# A nanobody against a Sel1 repeat family protein from *Rheinheimera*

## The chemical problem

The target is a Sel1 repeat family protein from *Rheinheimera*, possibly one domain of it. The site is built mostly from helices, and it mixes two kinds of surface. Leucines and a methionine form a greasy strip, while acidic and basic side chains stand close by. A binder has to cover the strip with nonpolar groups and still give the charged residues suitable partners. Structures and outcomes here are all computed; no experiment has tested any of them.

Target sequence: MKMLMTLTAVLLSSQVFASAPEEVVIKDFEYTNKYELALRQTKHSDKGKAFPVLLEYAKYGEKLAQYMVGTFYLSGIGTEANPTEGLIWIGTALEQRTAEWQRTYDNITAKLPDDQKAMLNDLVKKRIELYGVQAQKMSCRNEAAVMGSNKRYHVCTKIRDGAQRVTVVKYPNS

Starting nanobody (VHH) sequence: QVQLVETGGGLVQPGGSLRLSCTASGFKSGNYVMTWYRQAPGKQRELVAVIEAIGDSANYTDSVRGRFTISRDNTKNMVYLQMNSLKPEDTAVYYCNVFLGKSWGQGTQVTVSS

Modelled complex:
Amino acid sequence: MKMLMTLTAVLLSSQVFASAPEEVVIKDFEYTNKYELALRQTKHSDKGKAFPVLLEYAKYGEKLAQYMVGTFYLSGIGTEANPTEGLIWIGTALEQRTAEWQRTYDNITAKLPDDQKAMLNDLVKKRIELYGVQAQKMSCRNEAAVMGSNKRYHVCTKIRDGAQRVTVVKYPNS
Amino acid sequence: QVQLVETGGGLVQPGGSLRLSCTASGFKSGNYVMTWYRQAPGKQRELVAVIEAIGDSANYTDSVRGRFTISRDNTKNMVYLQMNSLKPEDTAVYYCNVFLGKSWGQGTQVTVSS
Repeated sequence: MKMLMTLTAVLLSSQVFASAPEEVVIKDFEYTNKYELALRQTKHSDKGKAFPVLLEYAKYGEKLAQYMVGTFYLSGIGTEANPTEGLIWIGTALEQRTAEWQRTYDNITAKLPDDQKAMLNDLVKKRIELYGVQAQKMSCRNEAAVMGSNKRYHVCTKIRDGAQRVTVVKYPNS
Repeated sequence: QVQLVETGGGLVQPGGSLRLSCTASGFKSGNYVMTWYRQAPGKQRELVAVIEAIGDSANYTDSVRGRFTISRDNTKNMVYLQMNSLKPEDTAVYYCNVFLGKSWGQGTQVTVSS
């Protein structure tokens, strides 16, 4: 008779969140419609209702969603106020290098002690590893504001495949 | 009423270990970036370690990296600091807080002395 306890119940459930991130493919139409609906909701007086979908799209890498979620966290719109989480999302959105967003971030962070600024920068870098341009399969480019203009915008967008689909990367414990 | 209660400090020899605990009440600490700070006599309070709300990722200042470990138990609304390989320069009152937070507990004294 073996003395094996068959069960080395390597526990599981808790350890499952160590699994690899999941790539999910979404038709462009479905991806865009849900996002545009949330963006339209932000034009209404009850704009906080958009927060859950904006947060979803912030996690998909959308830079405007990251900036808006960050500002909602700062002000407690659609969520309990959380200034640190707000700054981390705004810092993440700054991969797009949008001048107005940079001014917002600089104004808020200008008076932080150096050790807190450095730690915030590290938190932003770690957020970018999950929800940044490379992690969420986006590309960035300079676009002219209007035809023939020397004014250019740096913009980051999701890559579409040949079947008009986008890929998002989900993390099980996020 | 937001409250933070730090425990687990004490006197320890160089090279020793201590585990600090932070009990949060009046808010769900799991929704926030939580931190440990320390303040030595006559010094400014300084940041030691942070743990993110998303993914529980941790960061440390260079002086403690590799020796200290921040962790949390959200079901108990608690944050921990495991301190190993303690040095005399780690002597301070240790505080937990929300990162960039303004409400402070009493702290817990850590003394590393031969």

Numbering is sequential along each chain, not an antibody scheme.

In the starting model, the binder's Phe99 and Leu100, both in CDR3, cover the greasy strip. Phe99 packs against target Thr84, Gln116, Met119, Leu120 and Leu123, and Leu100 against target Leu112 and Gln116. CDR2 lies over target Met119, Leu123, Lys126 and Arg127, with binder Glu52 forming a salt bridge to Arg127. CDR1 reaches target Glu80, Asn82 and Thr84.

## CDR2 and CDR3 over the helices

Step 1 combines two mutations, Ser57 to Glu in CDR2 and Leu100 to Tyr in CDR3. The pair is strongly disfavored by the calculation, so the starting design remains the best design so far. Ser57 hydrogen-bonds to target Lys126, and Leu100 packs on target Leu112 and Gln116. The model gives no reliable placement for either new side chain. On charge alone, a glutamate should suit Lys126, so the contacts leave this result unexplained.

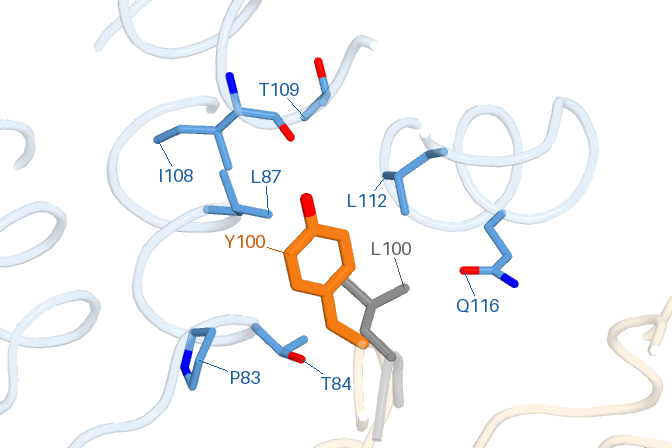
Leu100 to Tyr on the binder, old side chain gray and new one orange, with target residues including Leu112 and Gln116 in blue. Dashes in these pictures mark polar contacts in a single prediction; a bond that most other predictions lack is treated as absent in the text.

Step 2 brings together Asn59 to Gln in CDR2 and Phe99 to Thr in CDR3. It ranks far lower than the best design so far and is not kept. Asn59 packs on target Met119, while Phe99 fills the space among Thr84, Gln116, Met119, Leu120 and Leu123 and also hydrogen-bonds to Thr84 through its backbone. The mutant's contacts cannot be read with confidence. Threonine is smaller and more polar than phenylalanine, which probably makes it a poor cover for this nonpolar surface, though the Asn59 mutation may share in the loss.

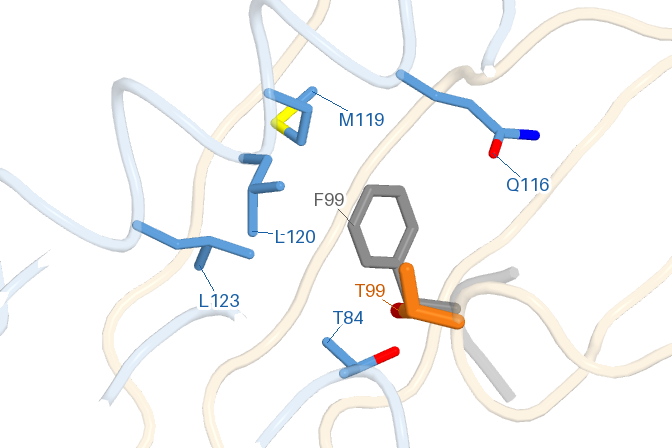
Phe99 to Thr on the binder, beside target Thr84, Gln116, Met119, Leu120 and Leu123.

## CDR1 and the outer turn of CDR2

Step 3 pairs Tyr32 to Gln in CDR1 with Ile54 to Asp in CDR2. Together they are expected to reduce affinity by a large margin, and the design stays unchanged. Tyr32 hydrogen-bonds to target Glu80 and packs on target Asn82. Ile54 makes only light contact with the target, near Glu85, Trp89, Arg127, Tyr131 and Ser174. Neither replacement has a trustworthy position in the model. One plausible factor is that both mutations remove a bulky, largely nonpolar side chain, but the two effects cannot be separated.

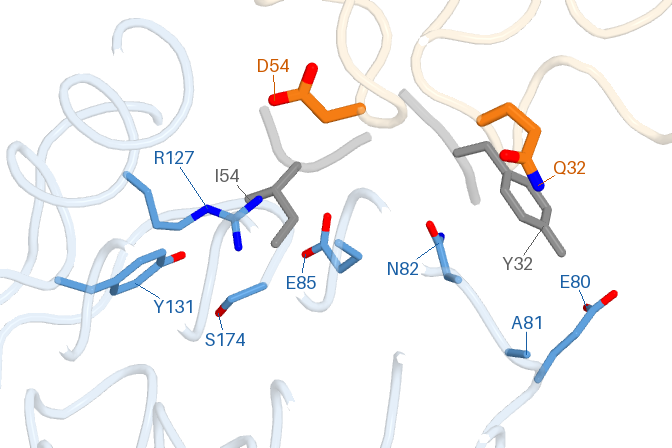
Tyr32 to Gln and Ile54 to Asp on the binder, near target Glu80, Asn82, Glu85 and Arg127.

Step 4 changes two CDR2 alanines, Ala53 to Asn and Ala58 to Thr. This pair comes out ahead in the prediction, and both mutations carry forward in the new best design so far. Ala53 has no lasting contact with the target; Asn53 hydrogen-bonds to target Glu85. Ala58 gives up its backbone hydrogen bond to target Lys126, and Thr58 touches that lysine only lightly. The Glu52 salt bridge to target Arg127 is also missing from this model. The polar amide of Asn53 probably helps by giving Glu85 a partner, but the trial does not isolate it from Thr58.

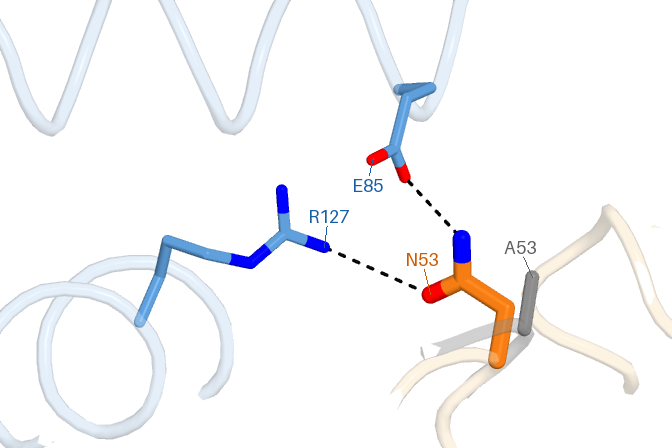
Ala53 to Asn on the binder, facing target Glu85 and Arg127.

Step 5 joins Ile54 to Val and Ser57 to Thr, both in CDR2. The calculation disfavors the combination, and neither mutation is retained. Val54 touches target Arg127, Leu130 and Tyr131 as lightly as Ile54 touches its own neighbors. At position 57, the hydrogen bond to target Lys126 gives way to packing against the same residue. Losing that polar contact may contribute to the drop, although the trial does not show which mutation matters more.

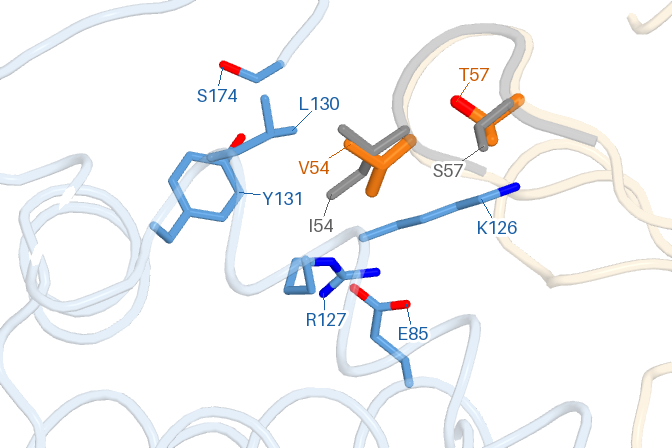
Ile54 to Val and Ser57 to Thr on the binder, with target Lys126, Arg127, Leu130 and Tyr131 among the residues drawn.

## Val50 and Leu100 along the greasy strip

Step 6 tests Val50 to Ile in CDR2 with Leu100 to Val in CDR3. The double mutant ranks lower, leaving the best design so far as it is. Ile50 packs on target Met119 just as Val50 does. Val100 keeps target Leu112 but exchanges packing on Gln116 for packing on Thr84. It also takes up a backbone hydrogen bond to Thr84, while Phe99 loses its own. Valine is smaller than leucine, so it may cover this part of the strip less well.

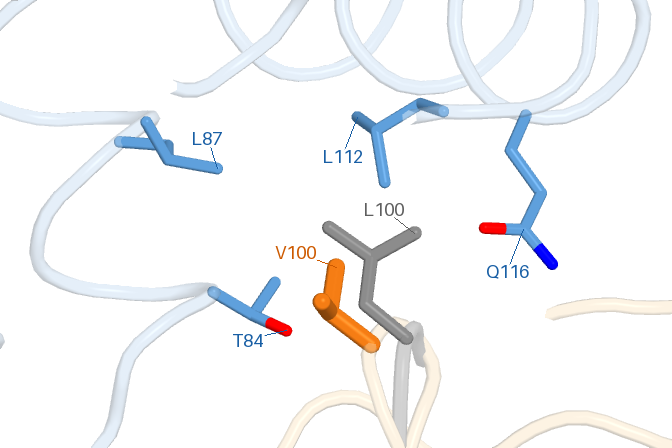
Leu100 to Val on the binder, beside target Thr84, Leu87, Leu112 and Gln116.

## The loop edges: positions 29, 31, 54 and 55

Step 7 introduces Ser29 to Val in CDR1 and Gly55 to Arg in CDR2. The pair is predicted to boost binding, so both mutations join the best design so far. Position 29 has no steady target contact before or after. Gly55 has none either, whereas Arg55 packs on target Leu130. Elsewhere, Ser57 gains packing on target Lys126, and Tyr32 loses a hydrogen bond to the backbone of target Ala81. The long arginine side chain likely helps by reaching a surface that glycine cannot, but a contribution from Val29 remains possible.

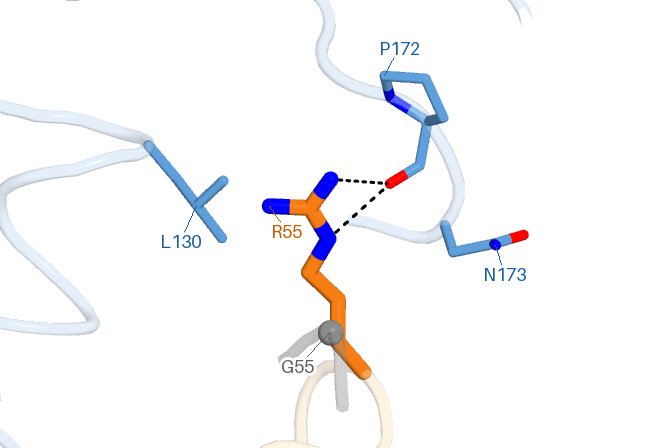
Gly55 to Arg on the binder, near target Leu130, Pro172 and Asn173.

Step 8 puts Asn31 to Lys in CDR1 together with Ile54 to Val in CDR2. Predicted affinity is essentially unchanged, and the mutations are not adopted. Residue 31 hydrogen-bonds to target Asn82 through its backbone, and this survives the change of side chain. Ile54 now packs on target Arg127 and Ser174; Val54 retains only Ser174. Since valine is still nonpolar, the smaller side chain may cost little here.

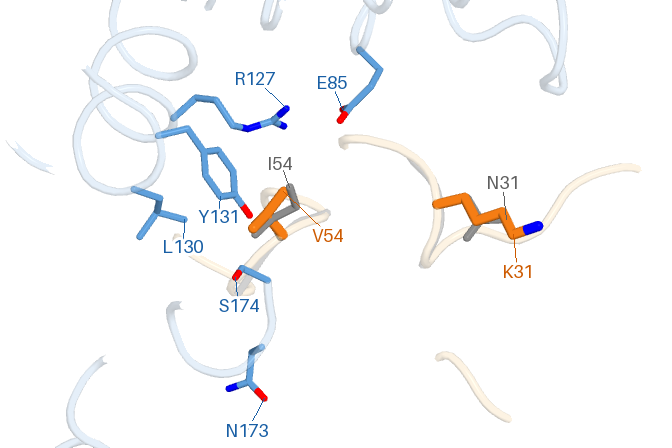
Asn31 to Lys and Ile54 to Val on the binder, with target Arg127, Asn173 and Ser174 among the residues drawn.

## Phe99 and the turn of CDR2

Step 9 combines Arg55 to Gly in CDR2 with Phe99 to Leu in CDR3. It falls far behind in the prediction, and the best design so far stands. Gly55 no longer meets target Leu130, and Ser57 stops packing on Lys126. Leu99 preserves the backbone hydrogen bond and packing at target Thr84 but loses Gln116, Met119, Leu120 and Leu123. Small gains by binder Leu47 on Asp115 and Leu100 on Thr84 do not rescue the design. Leucine is nonpolar but lacks the broad aromatic ring, which may explain part of the loss.

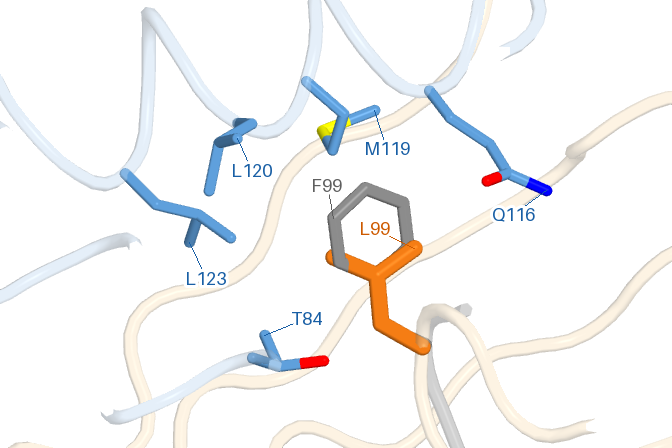
Phe99 to Leu on the binder, in the Arg55 to Gly background, beside target Thr84, Gln116, Met119, Leu120 and Leu123.

Step 10 sets Ile54 to Phe in CDR2 alongside Phe99 to Leu in CDR3. This version is also predicted to diminish binding greatly and is set aside. Phe54 packs on target Leu130, Tyr131 and Ser174, giving up Arg127. Leu99 again holds on to Thr84 alone. Binder Tyr32 and Tyr37 gain hydrogen bonds, to the Ala81 backbone and to Gln116, yet the ranking is still poor. The lost coverage around position 99 probably outweighs these additions, though Phe54 could also contribute to the penalty.

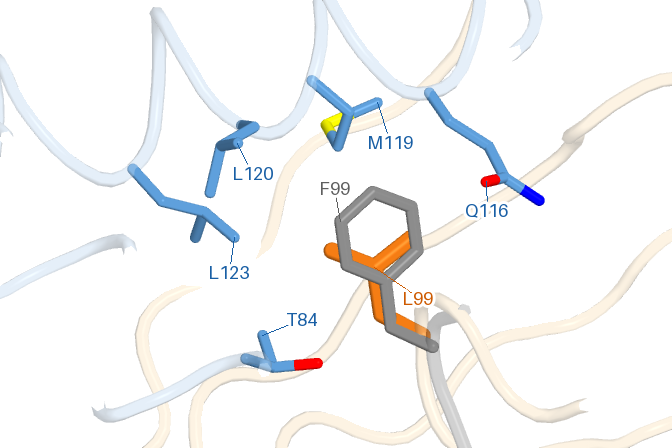
Phe99 to Leu on the binder, in the Ile54 to Phe background, beside target Thr84, Gln116, Met119, Leu120 and Leu123.

## Leu100, Glu52 and their neighbors

Step 11 returns to Val50 to Ile, now with Leu100 to His. The calculation strongly disfavors the pair, and nothing carries forward. Ile50 adds packing on target Leu123 to its contact with Met119. His100 still packs on target Leu112 and replaces packing on Gln116 with a hydrogen bond. A polar imidazole is probably less at home than leucine beside Leu112, and the new hydrogen bond does not make up the difference.

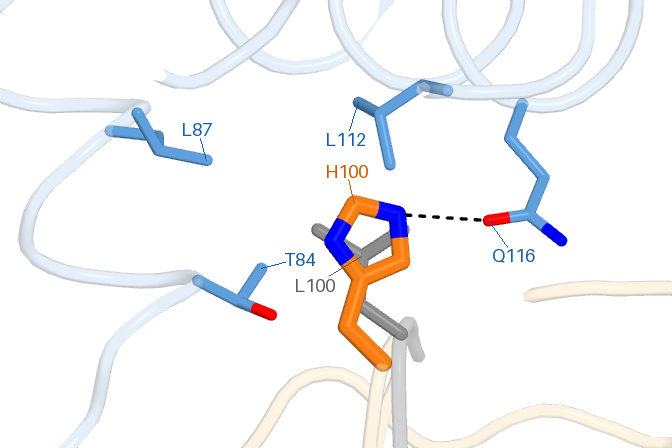
Leu100 to His on the binder, near target Thr84, Leu87, Leu112 and Gln116.

Step 12 changes Glu52 to Gln and Ile54 to Asn, both in CDR2. A large loss of affinity is expected, so the best design so far is kept. Gln52 still packs on target Leu123, but the salt bridge to target Arg127 is gone. Asn54 makes only slight contact with Tyr131, Asn173 and Ser174. Glutamine has no charge to pair with the arginine, a likely contributor alongside the weaker contacts at position 54.

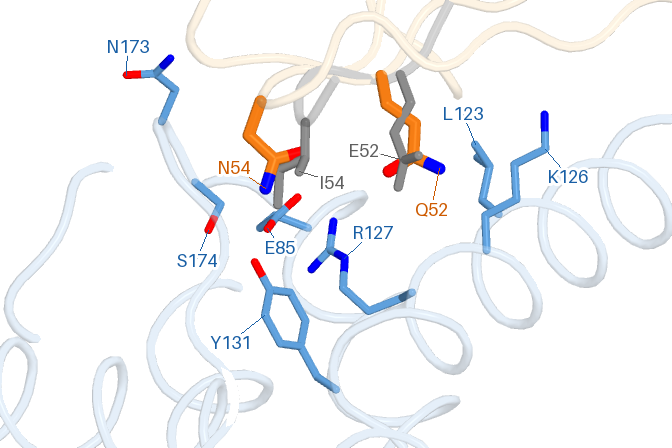
Glu52 to Gln and Ile54 to Asn on the binder, with target Leu123, Arg127 and Ser174 among the residues drawn.

Step 13 couples Arg55 to His with Phe99 to His. The result ranks far lower and is discarded. His55 still packs on target Leu130. His99 gains a side-chain hydrogen bond to Thr84 but loses its packing on Gln116, Met119, Leu120 and Leu123. Nearby, binder Leu47, Asn59 and Leu100 each lose a contact as well. Histidine is aromatic but more polar than phenylalanine, which may suit this greasy surface poorly.

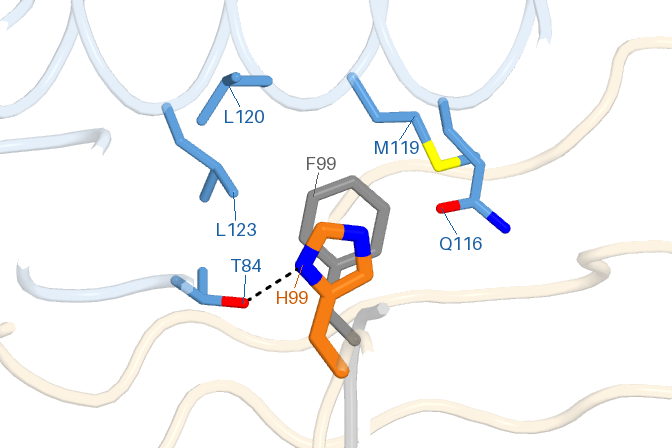
Phe99 to His on the binder, beside target Thr84, Gln116, Met119, Leu120 and Leu123.

## CDR1 and CDR3 side by side

Step 14 alters two CDR1 neighbors, Tyr32 to Asn and Val33 to Leu. They come out far behind in the prediction, and the design does not change. Tyr32 contacts target Glu80 and Asn82, while Val33 packs on Thr84 and Leu123. Where the new side chains settle is too uncertain to interpret. Asparagine lacks tyrosine's aromatic ring, a possible factor, but the role of Leu33 is unresolved.

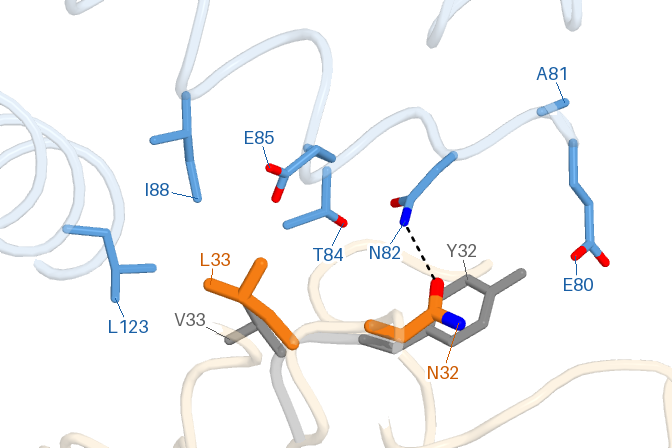
Tyr32 to Asn and Val33 to Leu on the binder, near target Glu80, Asn82, Thr84 and Leu123.

Step 15 tests Arg55 to Lys with Phe99 to Thr. Predicted binding drops sharply, and the best design so far is retained. Arg55 packs on target Leu130, and Phe99 spans the greasy strip; the mutant model supports no firm contacts for their replacements. Threonine's small, polar side chain is again a reasonable suspect, while the effect of Lys55 remains unknown.

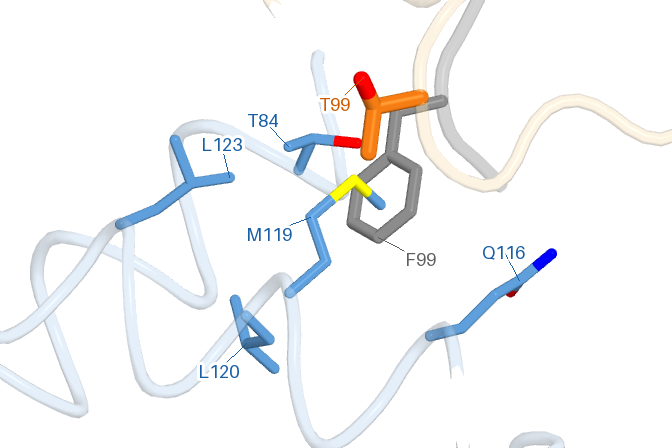
Phe99 to Thr on the binder, in the Arg55 to Lys background, beside target Thr84, Gln116, Met119, Leu120 and Leu123.

Step 16 unites Tyr32 to His in CDR1 with Leu100 to Phe in CDR3. The prediction places it level with the best design so far, which is not replaced. His32 loses the hydrogen bond to target Glu80 and only grazes Asn82. Phe100 packs on target Thr84, Leu87 and Leu112, leaving Gln116, while Phe99 loses its backbone hydrogen bond to Thr84. The larger nonpolar surface of Phe100 may offset the losses elsewhere.

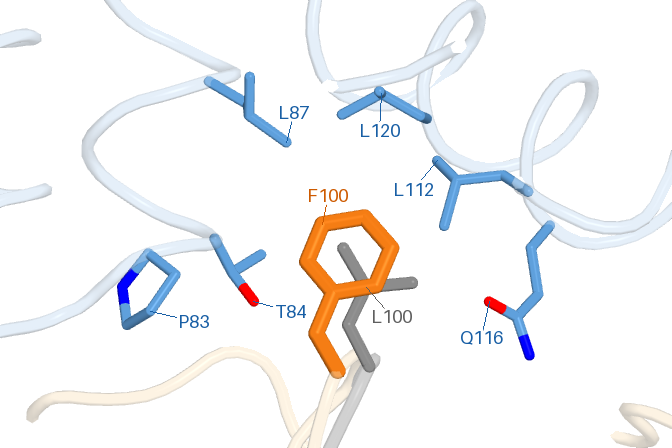
Leu100 to Phe on the binder, near target Thr84, Leu87, Leu112 and Gln116.

## The resulting interface

The overall best is the design carrying Ser29 to Val, Ala53 to Asn, Gly55 to Arg and Ala58 to Thr. It ranks far higher than the starting nanobody, and its predicted interface is confident. The Glu52 salt bridge to target Arg127 is present, Asn53 bonds to Glu85, and Arg55 covers Leu130.

Final nanobody sequence: QVQLVETGGGLVQPGGSLRLSCTASGFKVGNYVMTWYRQAPGKQRELVAVIENIRDSTNYTDSVRGRFTISRDNTKNMVYLQMNSLKPEDTAVYYCNVFLGKSWGQGTQVTVSS

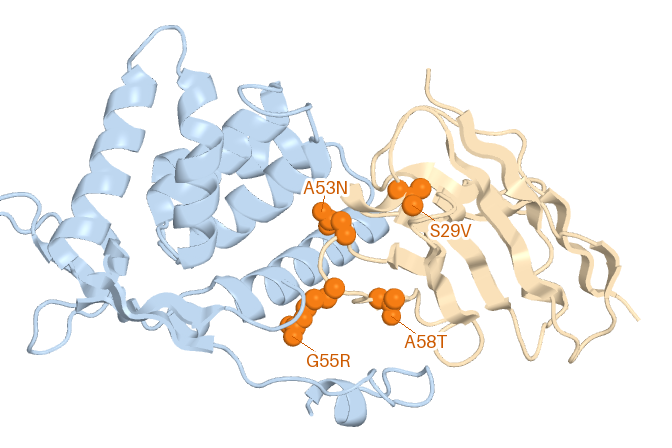
The whole final complex, target pale blue and binder pale orange, with the side chains that differ from the start shown as orange spheres.

## What this target wants from a binder

The predictions most consistently favor a large, nonpolar aromatic side chain at position 99, set against target Met119, Leu120 and Leu123. Threonine, leucine and histidine all accompany large losses there, although always with a second mutation. Position 100 also appears to favor a nonpolar side chain of good size: phenylalanine holds level in its pair, valine's pair loses ground, and the pairs with histidine or tyrosine fall much further.

Around this core, the predictions favor polar and charged partners where the target offers them. Glutamate at 52 suits Arg127, asparagine at 53 can serve Glu85, and arginine at 55 can lie over Leu130. Support for each is limited, because every test includes another change. Position 54 is best kept nonpolar and moderate in size. Valine is tolerated in one pairing, whereas the pairs containing aspartate, asparagine or phenylalanine do badly. At position 32, an aromatic residue looks safer than glutamine or asparagine.

The main thing to avoid is trading nonpolar coverage of the greasy strip for an isolated hydrogen bond. Mutations at 33, 50, 57 and 59 bring no predicted gain in the pairs tested, but their separate effects remain open.